How does a small protein grip a helical surface crowded with arginine, lysine, glutamine and asparagine? That is the problem posed by this site on a CHAD domain-containing protein. Its charged and polar side chains are comfortable in water, with only a few hydrophobic ones among them, so a binder has to make up for the water it displaces.

Target: MKAVPLPEIKKELNTLSHKETQELCLRLARFKKENKELLTYLLFESHNESGYIQTVKGYMDEEFELINTNSYFYIRKSARKILRNVKKFIRYSQKKETEVELLLYFCQKLKDFKPSIKRSTQLQNMYNRQILLAKKSITKLHEDLQYDFNLMLEEL

Starting binder, a 120-residue nanobody: QWQLVESGGGLVQAGGSLRLSCTASGFSISSYSAAWYRQTAGNEREWVAFIIPEGIAIYAKSVKGRFTISRDNAKNTVYLQMNSLKPEDTAVYYCATDRADDDSGEPSHWGQGTPVTVSS

Here is the predicted structure of the unmutated complex.
């Protein structure tokens, strides 16, 4: 079964009452966890982006502490999961500043991680890729932010 | 089928230069990130340089300022320009590509390697 195009959905949504639209939003929130999380961000977090960023950094702090360090297999698997979730949280915000801040924080956690990620090709590649994505996003920010983030990159 | 073929390796004197090429066949590199690795006998592969489709690159500390990675999507080729070579750069050099949408860190394609020997 194929979904209708977004312009058709928009047209139909424009015919709905406020209450009918609210009920659709609630049904979407119940349908899938990520929908509920996105709505939570939009309603409760989007007005305080710095607080949202600190919450995600706290998530990273906790998850990195829980990593099983007995082998690089476990470390790689856990880091991949953390990164997948961080990118999900970035997508909820869609702000380039938030993306850069969170990717650089993730890279800092990997860089400081013991045992060293340099002994794992996969972890080194994961780190390098996030650095490059952050560099790309920095070029699209206001010049004051570019300066601050480029200073952070010098330490990574 | 698909493959990556490295070329341009060889014997060179310390302080010299080499240019490695990595040409893809059977797929287009235009949407892939690419990297160079190197390996000495008995050791794990060491990352050297990484480049994304947009052309932004990063380098290992040991080669920064001496090596340059670049790409030519029209020729389906990635390059590593190696200048000011040192004996410790002696290794087999491998090209690898990563899918742009894969954060696993596992390269999807590897070349077979091209040896580089730097004599003192």
């Amino acid at each position: 079964m194929k979904a209708v195009p977004l312009p058709e959905i928009k047209k139909e949504l424009n015919t709905l009452s406020h209450k009918e639209t609210q009920e659709l939003c609630l049904r979407l929130a119940r349908f899938k966890k990520e929908n509920k999380e996105l709505l939570t961000y939009l309603l409760f977090e989007s007005h305080n982006e710095s607080g949202y960023i600190q919450t995600v950094k706290g998530y990273m702090d906790e998850e990195f502490e829980l990593i099983n360090t007995n082998s690089y297999f476990y470390i790689r698997k856990s880091a991949r999961k953390i990164l997948r979730n961080v990118k999900k949280f970035i997508r909820y915000s869609q702000k380039k500043e938030t993306e850069v801040e969170l990717l650089l924080y993730f890279c800092q956690k990997l860089k400081d991680f013991k045992p060293s990620i340099k002994r794992s090709t996969q972890l080194q590649n994961m780190y390098n890729r996030q650095i490059l994505l952050a560099k790309k996003s920095i070029t699209k920010l206001h010049e004051d932010l570019q300066y601050d983030f480029n200073l952070m990159l010098e330490e990574l | 089928q698909w493959q990556l073929v490295e070329s341009g390796g060889g014997l060179v004197q310390a302080g010299g230069s080499l240019r490695l090429s990595c040409t893809a066949s059977g797929f287009s590199i235009s949407s892939y990130s690419a990297a160079w690795y190197r390996q000495t006998a008995g050791n794990e592969r060491e990352w050297v340089a990484f480049i994304i489709p947009e052309g932004i690159a990063i380098y290992a500390k040991s080669v920064k300022g001496r090596f340059t990675i670049s790409r030519d999507n029209a020729k389906n080729t990635v390059y590593l320009q190696m200048n000011s070579l040192k004996p410790e750069d002696t290794a087999v050099y491998y090209c690898a590509t990563d899918r742009a949408d894969d954060d696993s860190g596992e390269p999807s394609h590897w070349g077979q390697g091209t040896p580089v020997t730097v004599s003192s």

Numbering runs sequentially along each chain, without an antibody scheme. Every structure here, and every gain, loss or tie, is a computed estimate rather than a measurement. Each trial alters the incumbent, the best design so far.

## Trial 1: Ile52Phe/Asp102Thr/Gly105Thr

In the binder's CDR2 loop, Ile52 rests against target Leu132. In CDR3, Asp102 grazes target Arg129 and the Gly105 backbone hydrogen-bonds to target Asn125. The predicted effect of changing all three is strongly negative. The variant has no reliable placement on the target, and no single change can be blamed.

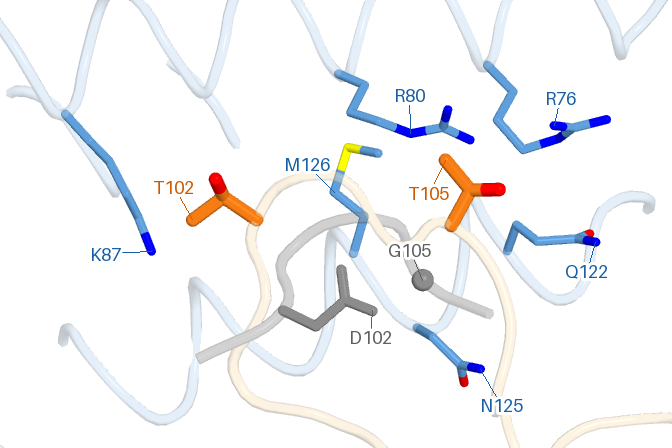
Gly105Thr and Asp102Thr laid onto the earlier pose near target Arg80, Gln122 and Asn125, with old side chains gray, new ones orange and target residues blue. These views use one predicted model apiece and draw its polar contacts as dashes; the text counts only contacts that most of the models share.

## Trial 2: Ile58Thr

Ile58 in CDR2 lies across target Asn128, Ile131, Leu132 and Lys135. With threonine, predicted affinity decreases, and the binding geometry becomes uncertain. This version of the interface may depend on the hydrophobic surface that the smaller, more polar residue gives up.

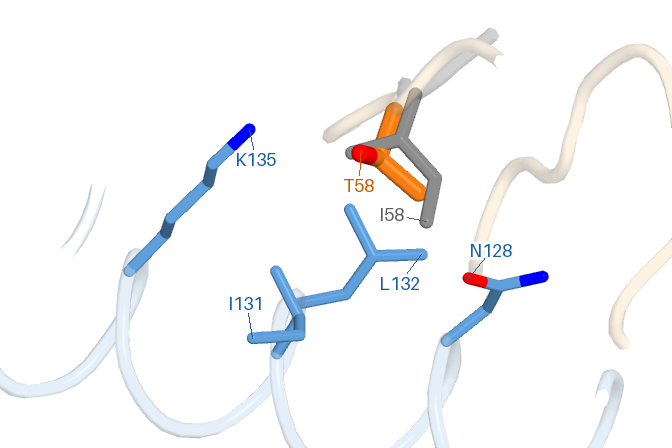
Ile58Thr beside target Asn128, Ile131, Leu132 and Lys135.

## Trial 3: Glu106Asp

Glu106 in CDR3 leans on target Gln122 and hydrogen-bonds to it. The aspartate variant scores below the incumbent and yields no dependable pose. Aspartate keeps the charge but is a carbon shorter, so it may fall short of a bond this design uses.

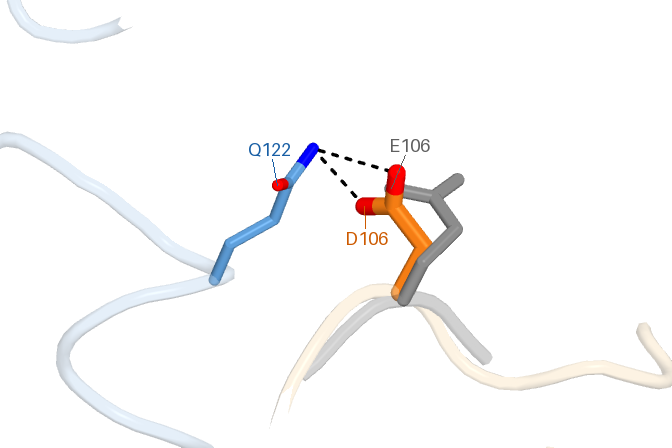
Glu106Asp with target Gln122.

## Trial 4: Phe50Asn/Ile58Gln/Asp98Lys

Phe50 and Ile58 in CDR2 both cover target Asn128 and Leu132, with Ile58 also reaching Ile131 and Lys135. Asp98 in CDR3 brushes target Asn125. Predicted affinity decreases sharply, leaving no trustworthy pose. Making two hydrophobic residues polar could be costly, as could adding lysine near a basic surface, but the trial cannot separate these effects.

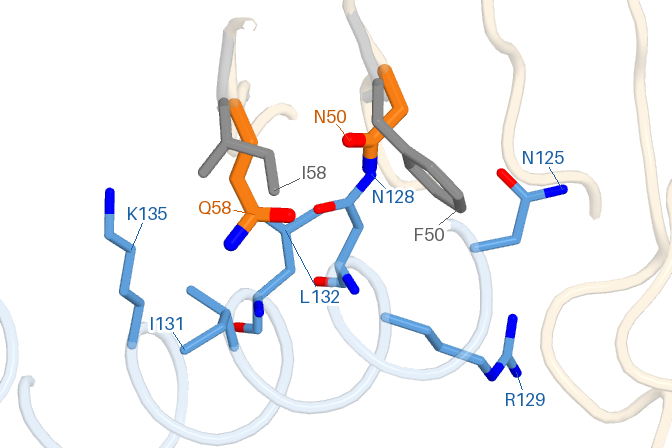
Ile58Gln and Phe50Asn laid onto the earlier pose, with target Asn128, Ile131, Leu132 and Lys135.

## Trial 5: Ser28Thr/Glu54Asp/Ala100Ser

Ser28 in CDR1 has no lasting target contact, Glu54 in CDR2 forms a salt bridge with target Lys136, and Ala100 in CDR3 skims target Arg129. The combination is computed to be unfavorable, and its contacts cannot be read with confidence. A shorter reach toward Lys136 is one possible cause.

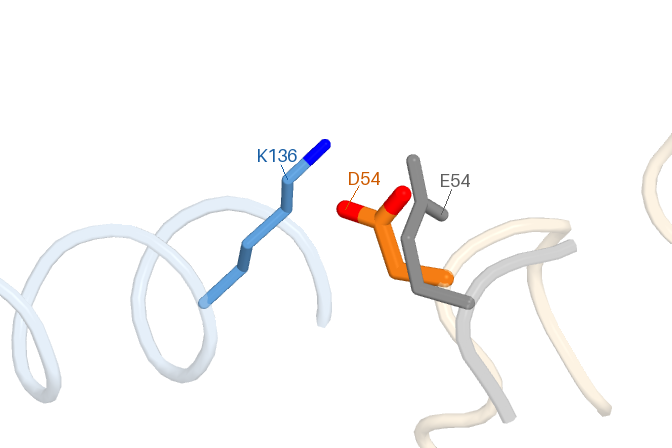
Glu54Asp laid onto the earlier pose beside target Lys136.

## Trial 6: Asp98Ile

Asp98, near the start of CDR3, makes only glancing contact with target Asn125. With isoleucine here, the design scores far above the incumbent and replaces it.

Ile98 itself has no steady partner in this model, but its surroundings shift. Binder Ser33, Ser104 and the Asp103 backbone gain hydrogen bonds to target Arg129, Arg80 and Gln130, respectively. Those from binder Gly105 to target Asn125 and binder Glu106 to target Gln122 disappear. The benefit is probably indirect, with a hydrophobic residue letting the loop settle differently.

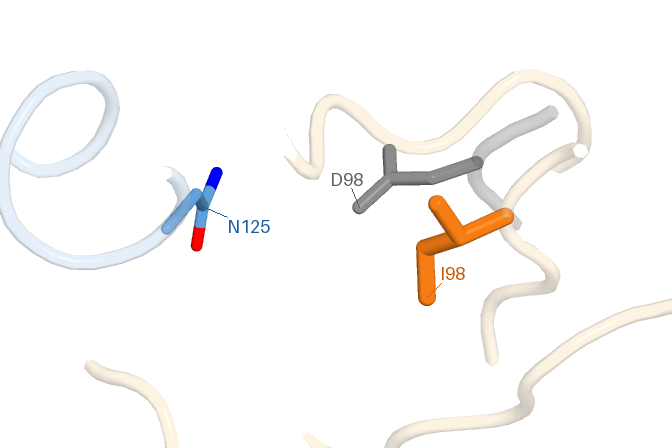
Asp98Ile with target Asn125.

## Trial 7: Ile52Val

Binder Ile52 now touches target Leu132 and Lys136. Trimming it to valine has a strongly negative predicted effect. Val52 retains only Leu132. The binder's Ala57 backbone gains a hydrogen bond to target Lys135, but binder Ile58 leaves that lysine and Ser104 loses its bond to target Arg80. Valine may be too small to keep the binder seated the same way.

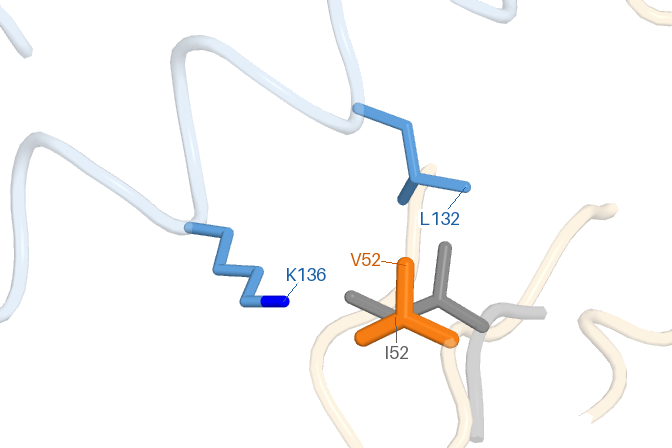
Ile52Val with target Leu132 and Lys136.

## Trial 8: Ile52Tyr

The same isoleucine, against target Leu132 and Lys136, becomes tyrosine. This variant scores far below the incumbent and cannot be placed reliably. Together with the valine result, that suggests a space suited to a medium-sized aliphatic side chain.

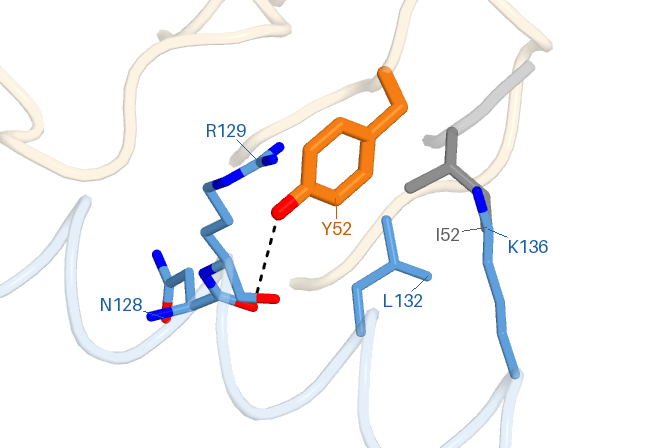
Ile52Tyr among target Asn128, Arg129, Leu132 and Lys136.

## Trial 9: Phe50Tyr

The ring of binder Phe50 lies over target Asn125, Asn128 and Leu132. Adding a hydroxyl leaves predicted affinity about level, so phenylalanine stays. Tyr50 contacts Asn128, Arg129 and Leu132 and hydrogen-bonds to the arginine. That bond may only repay the cost of taking the hydroxyl out of water.

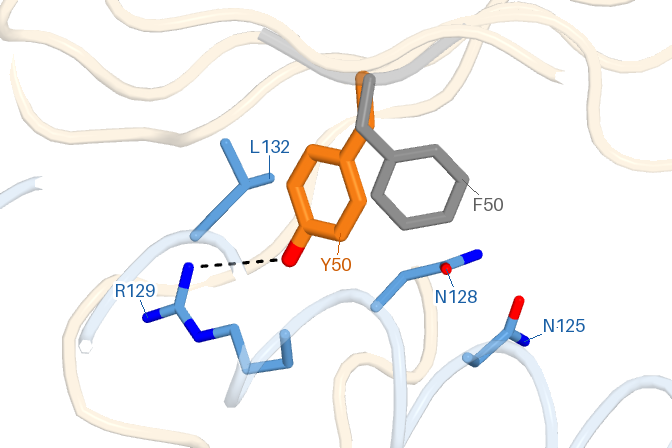
Phe50Tyr with target Asn125, Asn128, Arg129 and Leu132.

## Trial 10: Ile56Asp

Ile56 in CDR2 sits against target Lys135 and Lys136. Aspartate is computed to be favorable, and it joins Ile98 in the incumbent.

Asp56 only brushes target Leu132 and Lys136. In the framework, Tyr37 settles against target Thr121 and hydrogen-bonds to its backbone, while Glu44 gains a salt bridge with target Arg119. The binder loses hydrogen bonds from Ser33 to Arg129 and from the Arg45 backbone to Thr121, along with Ile52's contact with Lys136. Negative charge may suit the nearby lysines, but Asp56 forms no salt bridge, and the wider shift could matter as much.

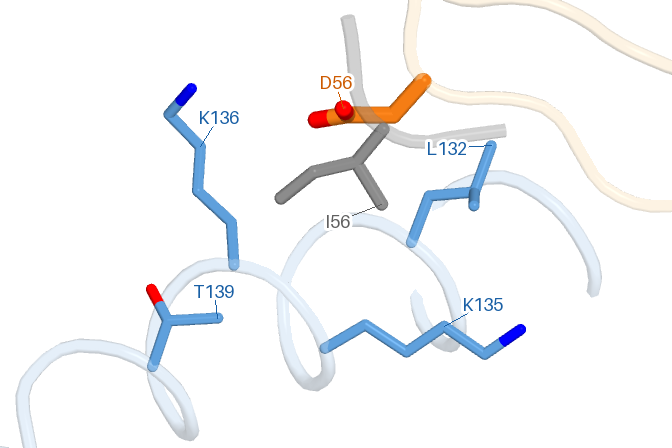
Ile56Asp near target Leu132, Lys135, Lys136 and Thr139.

## Trial 11: Ile58Thr

In the current incumbent, Ile58 contacts target Asn128, Ile131 and Leu132. This time the predicted effect of threonine is neutral, and the change is not kept. Thr58 holds Asn128 and Leu132 but lets go of Ile131. The same change was unfavorable in trial 2, so the intervening changes seem to have reduced reliance on this side chain.

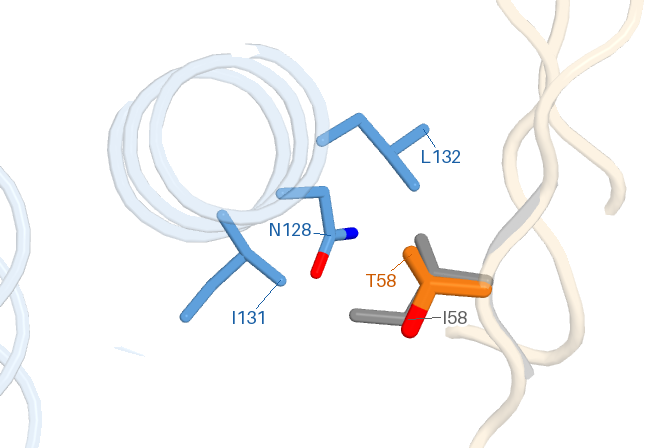
Ile58Thr with target Asn128, Ile131 and Leu132.

## Trial 12: Ile58Leu

Binder Ile58, on that same patch, now becomes its isomer leucine. The variant scores about even with the incumbent, which stays. Leu58 still reaches target Asn128, Ile131 and Leu132, suggesting that the position of the branch matters little here.

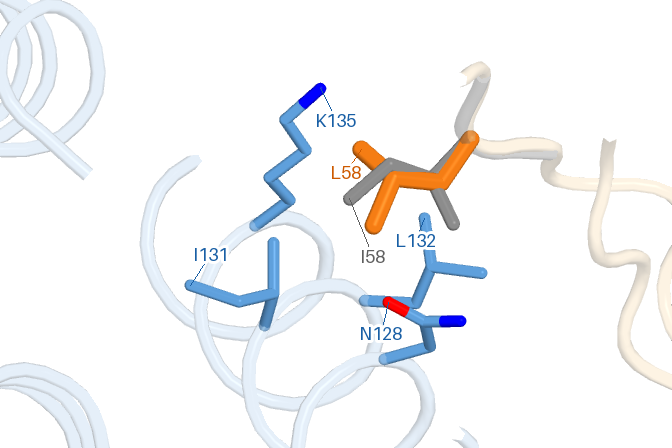
Ile58Leu beside target Asn128, Ile131, Leu132 and Lys135.

## Trial 13: Ser104Val

Ser104 in CDR3 rests on target Arg80, and its backbone hydrogen-bonds to target Gln122. With valine, predicted affinity decreases steeply. The Arg80 contact survives, but the Gln122 bond goes, as does the bond from binder Tyr37 to the target's Thr121 backbone. A branched, nonpolar residue may disturb a loop shape that serine allows.

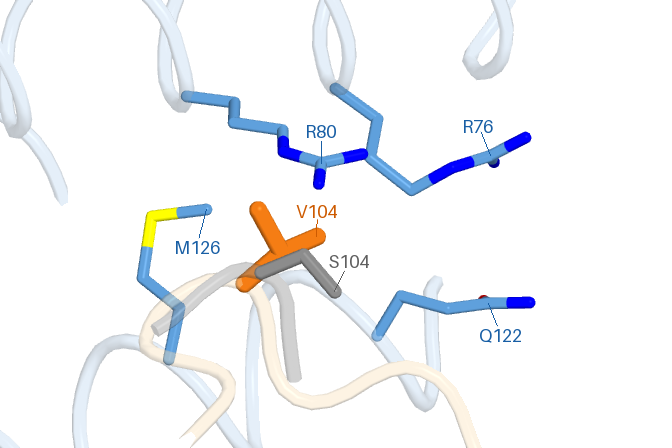
Ser104Val among target Arg76, Arg80, Gln122 and Met126.

## Trial 14: Ser33Asn/Asp56Ile/Pro107Val

All three old residues touch the target lightly: Ser33 in CDR1 at Arg129, Asp56 in CDR2 at Leu132 and Lys136, and Pro107 in CDR3 at Thr121 and Asn125. The predicted effect is positive, and all three changes carry forward.

Asn33 hydrogen-bonds to Arg129, Ile56 lies against Leu132 and Lys136, and Val107 grazes Asn125. Binder Glu54 and Asp102 gain salt bridges with target Lys136 and Arg80, respectively, while binder Glu106 eases away from target Gln122. Although this reverses trial 10, it does not show that isoleucine is now preferable, since the other changes could be covering a cost.

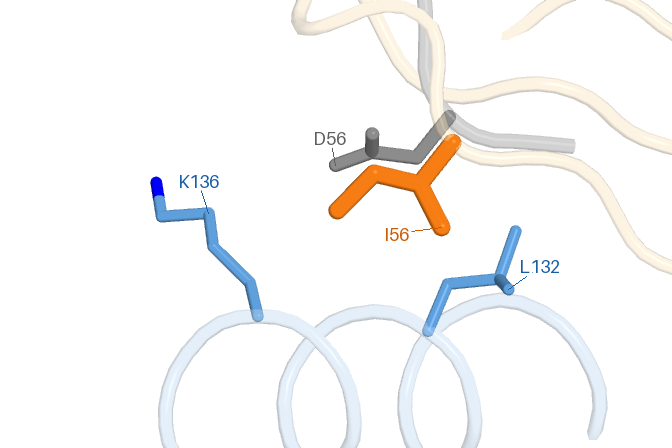
Asp56Ile with target Leu132 and Lys136.

## Trial 15: Glu106Arg

Binder Glu106 now just skims target Gln122. Reversing its charge leaves predicted affinity essentially unchanged, and the incumbent stands. Arg106 comes close to the similarly charged target Arg80, while binder Asn33 gains packing against target Arg129. These effects may cancel, or both may be small.

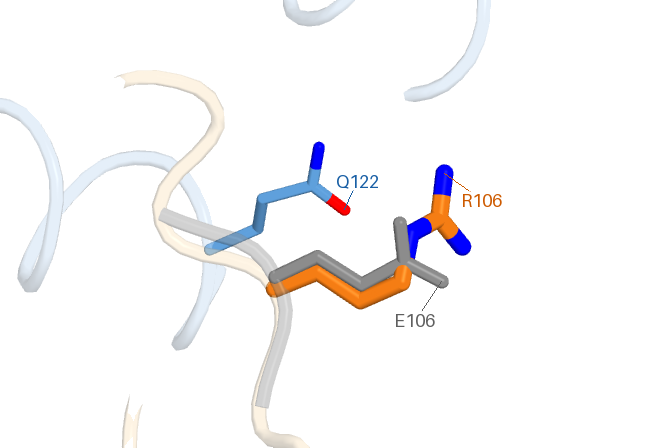
Glu106Arg with target Gln122.

## Trial 16: Glu106His

Histidine replaces the same glutamate at the edge of target Gln122. The change is computed to be neutral and is not adopted. His106 makes similarly faint contact. Position 106 appears more tolerant now that it lacks the hydrogen bond it had in the starting design.

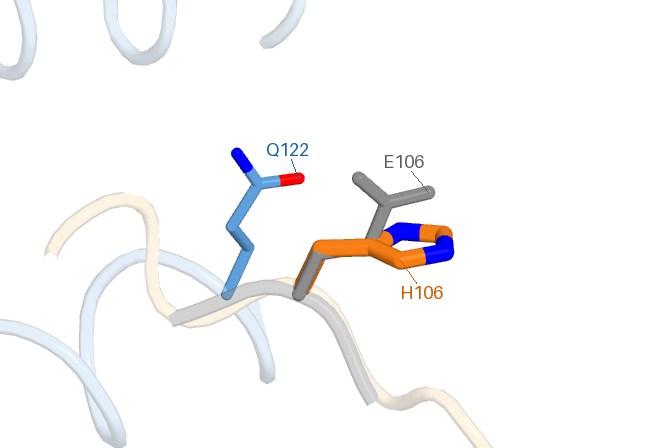
Glu106His beside target Gln122.

## Trial 17: Ile52Leu

Binder Ile52 contacts target Leu132. The leucine variant scores on a par with the incumbent, so isoleucine remains. Leu52 keeps that contact, although binder Asn33 loses its hydrogen bond to target Arg129. Leucine matches isoleucine in size and hydrophobicity, which probably sets it apart from valine and tyrosine.

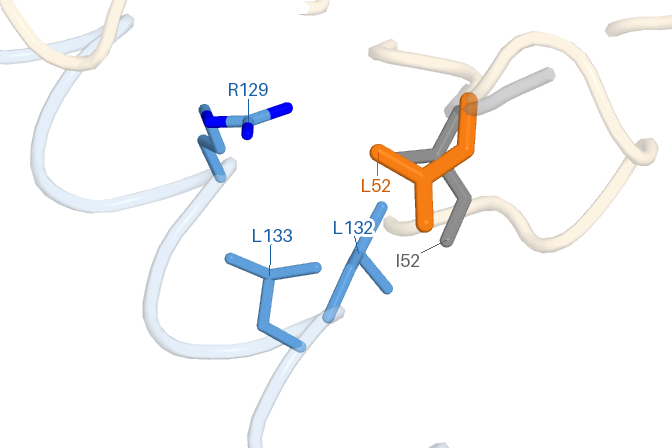
Ile52Leu with target Arg129, Leu132 and Leu133.

## Trial 18: Ala57Tyr/Ser104Asp/Gly105Ser

Ala57 in CDR2 brushes target Leu132 and Lys135. In CDR3, Ser104 meets target Arg80, and the Ser104 and Gly105 backbones hydrogen-bond to target Gln122 and Asn125, respectively. The combination is computed to be highly unfavorable.

The Tyr57 backbone bonds to Lys135, and Ser105 keeps the Asn125 bond while contacting target Gln122 and Met126. However, Asp104 hardly reaches Arg80 and lacks the Gln122 bond. Binder Asp102 also loses its salt bridge with Arg80, and Asp103 its hydrogen bond to target Gln130. Disruption of this network plausibly outweighs the additions, though no one change is isolated.

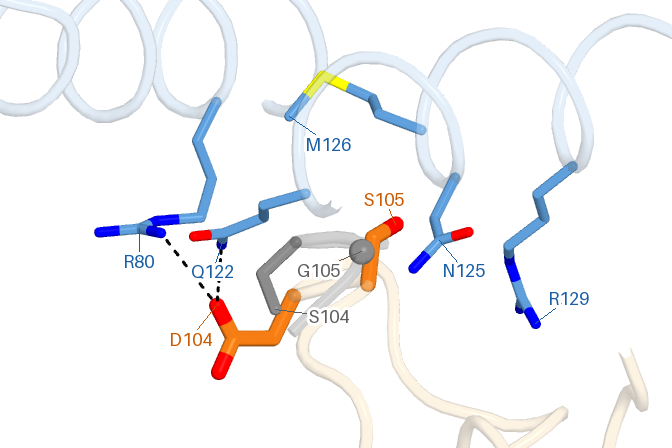
Gly105Ser and Ser104Asp with target Arg80, Gln122, Asn125, Met126 and Arg129.

## What this target wants

The best design comes from trial 14 and scores far above the start. Its net changes are Ser33Asn/Asp98Ile/Pro107Val, and its interface is modelled with confidence.

Final binder: QWQLVESGGGLVQAGGSLRLSCTASGFSISSYNAAWYRQTAGNEREWVAFIIPEGIAIYAKSVKGRFTISRDNAKNTVYLQMNSLKPEDTAVYYCATIRADDDSGEVSHWGQGTPVTVSS

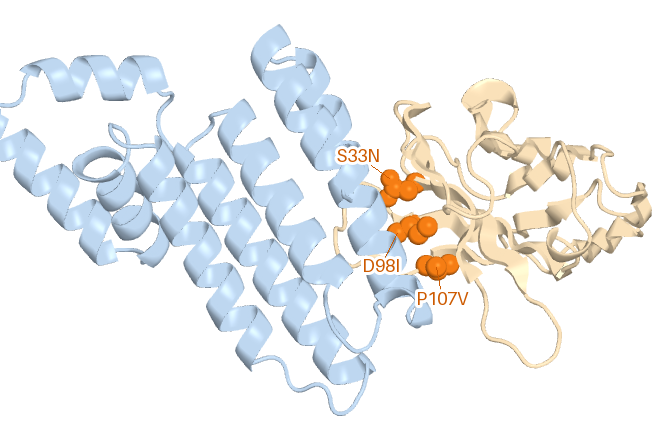
The whole final complex, with the target pale blue, the binder pale orange and side chains that differ from the start as orange spheres.

The predictions favor hydrophobic cover around target Leu132, supplied by binder Phe50, Ile52, Ile56 and Ile58. Position 52 is demanding: isoleucine or leucine suits it, while valine and tyrosine are best avoided. Position 50 accepts phenylalanine or tyrosine. Position 58 takes isoleucine or leucine, and tolerates threonine only in an improved background. Position 56 need not be hydrophobic, since aspartate is favored there when tested alone.

Around that patch, the favored design answers positive charge with acids. Binder Glu44 pairs with target Arg119, Glu54 with Lys136, Asp102 with Arg80, and Asp103 with Lys87 and Arg129. Binder Asn33 also bonds to Arg129, while the framework aromatics Tyr37, Trp47 and Trp110 cover the target helix from Thr121 to Asn128.

Acid is not preferred everywhere, however. The largest predicted gain comes from replacing binder Asp98 with isoleucine, apparently through its effect on CDR3. Further along that loop, the predictions favor keeping the small Ser104 and Gly105, whose backbones bond to the target, although glycine is only ever changed alongside other residues. Avoid valine at 104, and be wary of changes that add local contacts at the expense of the loop's polar network.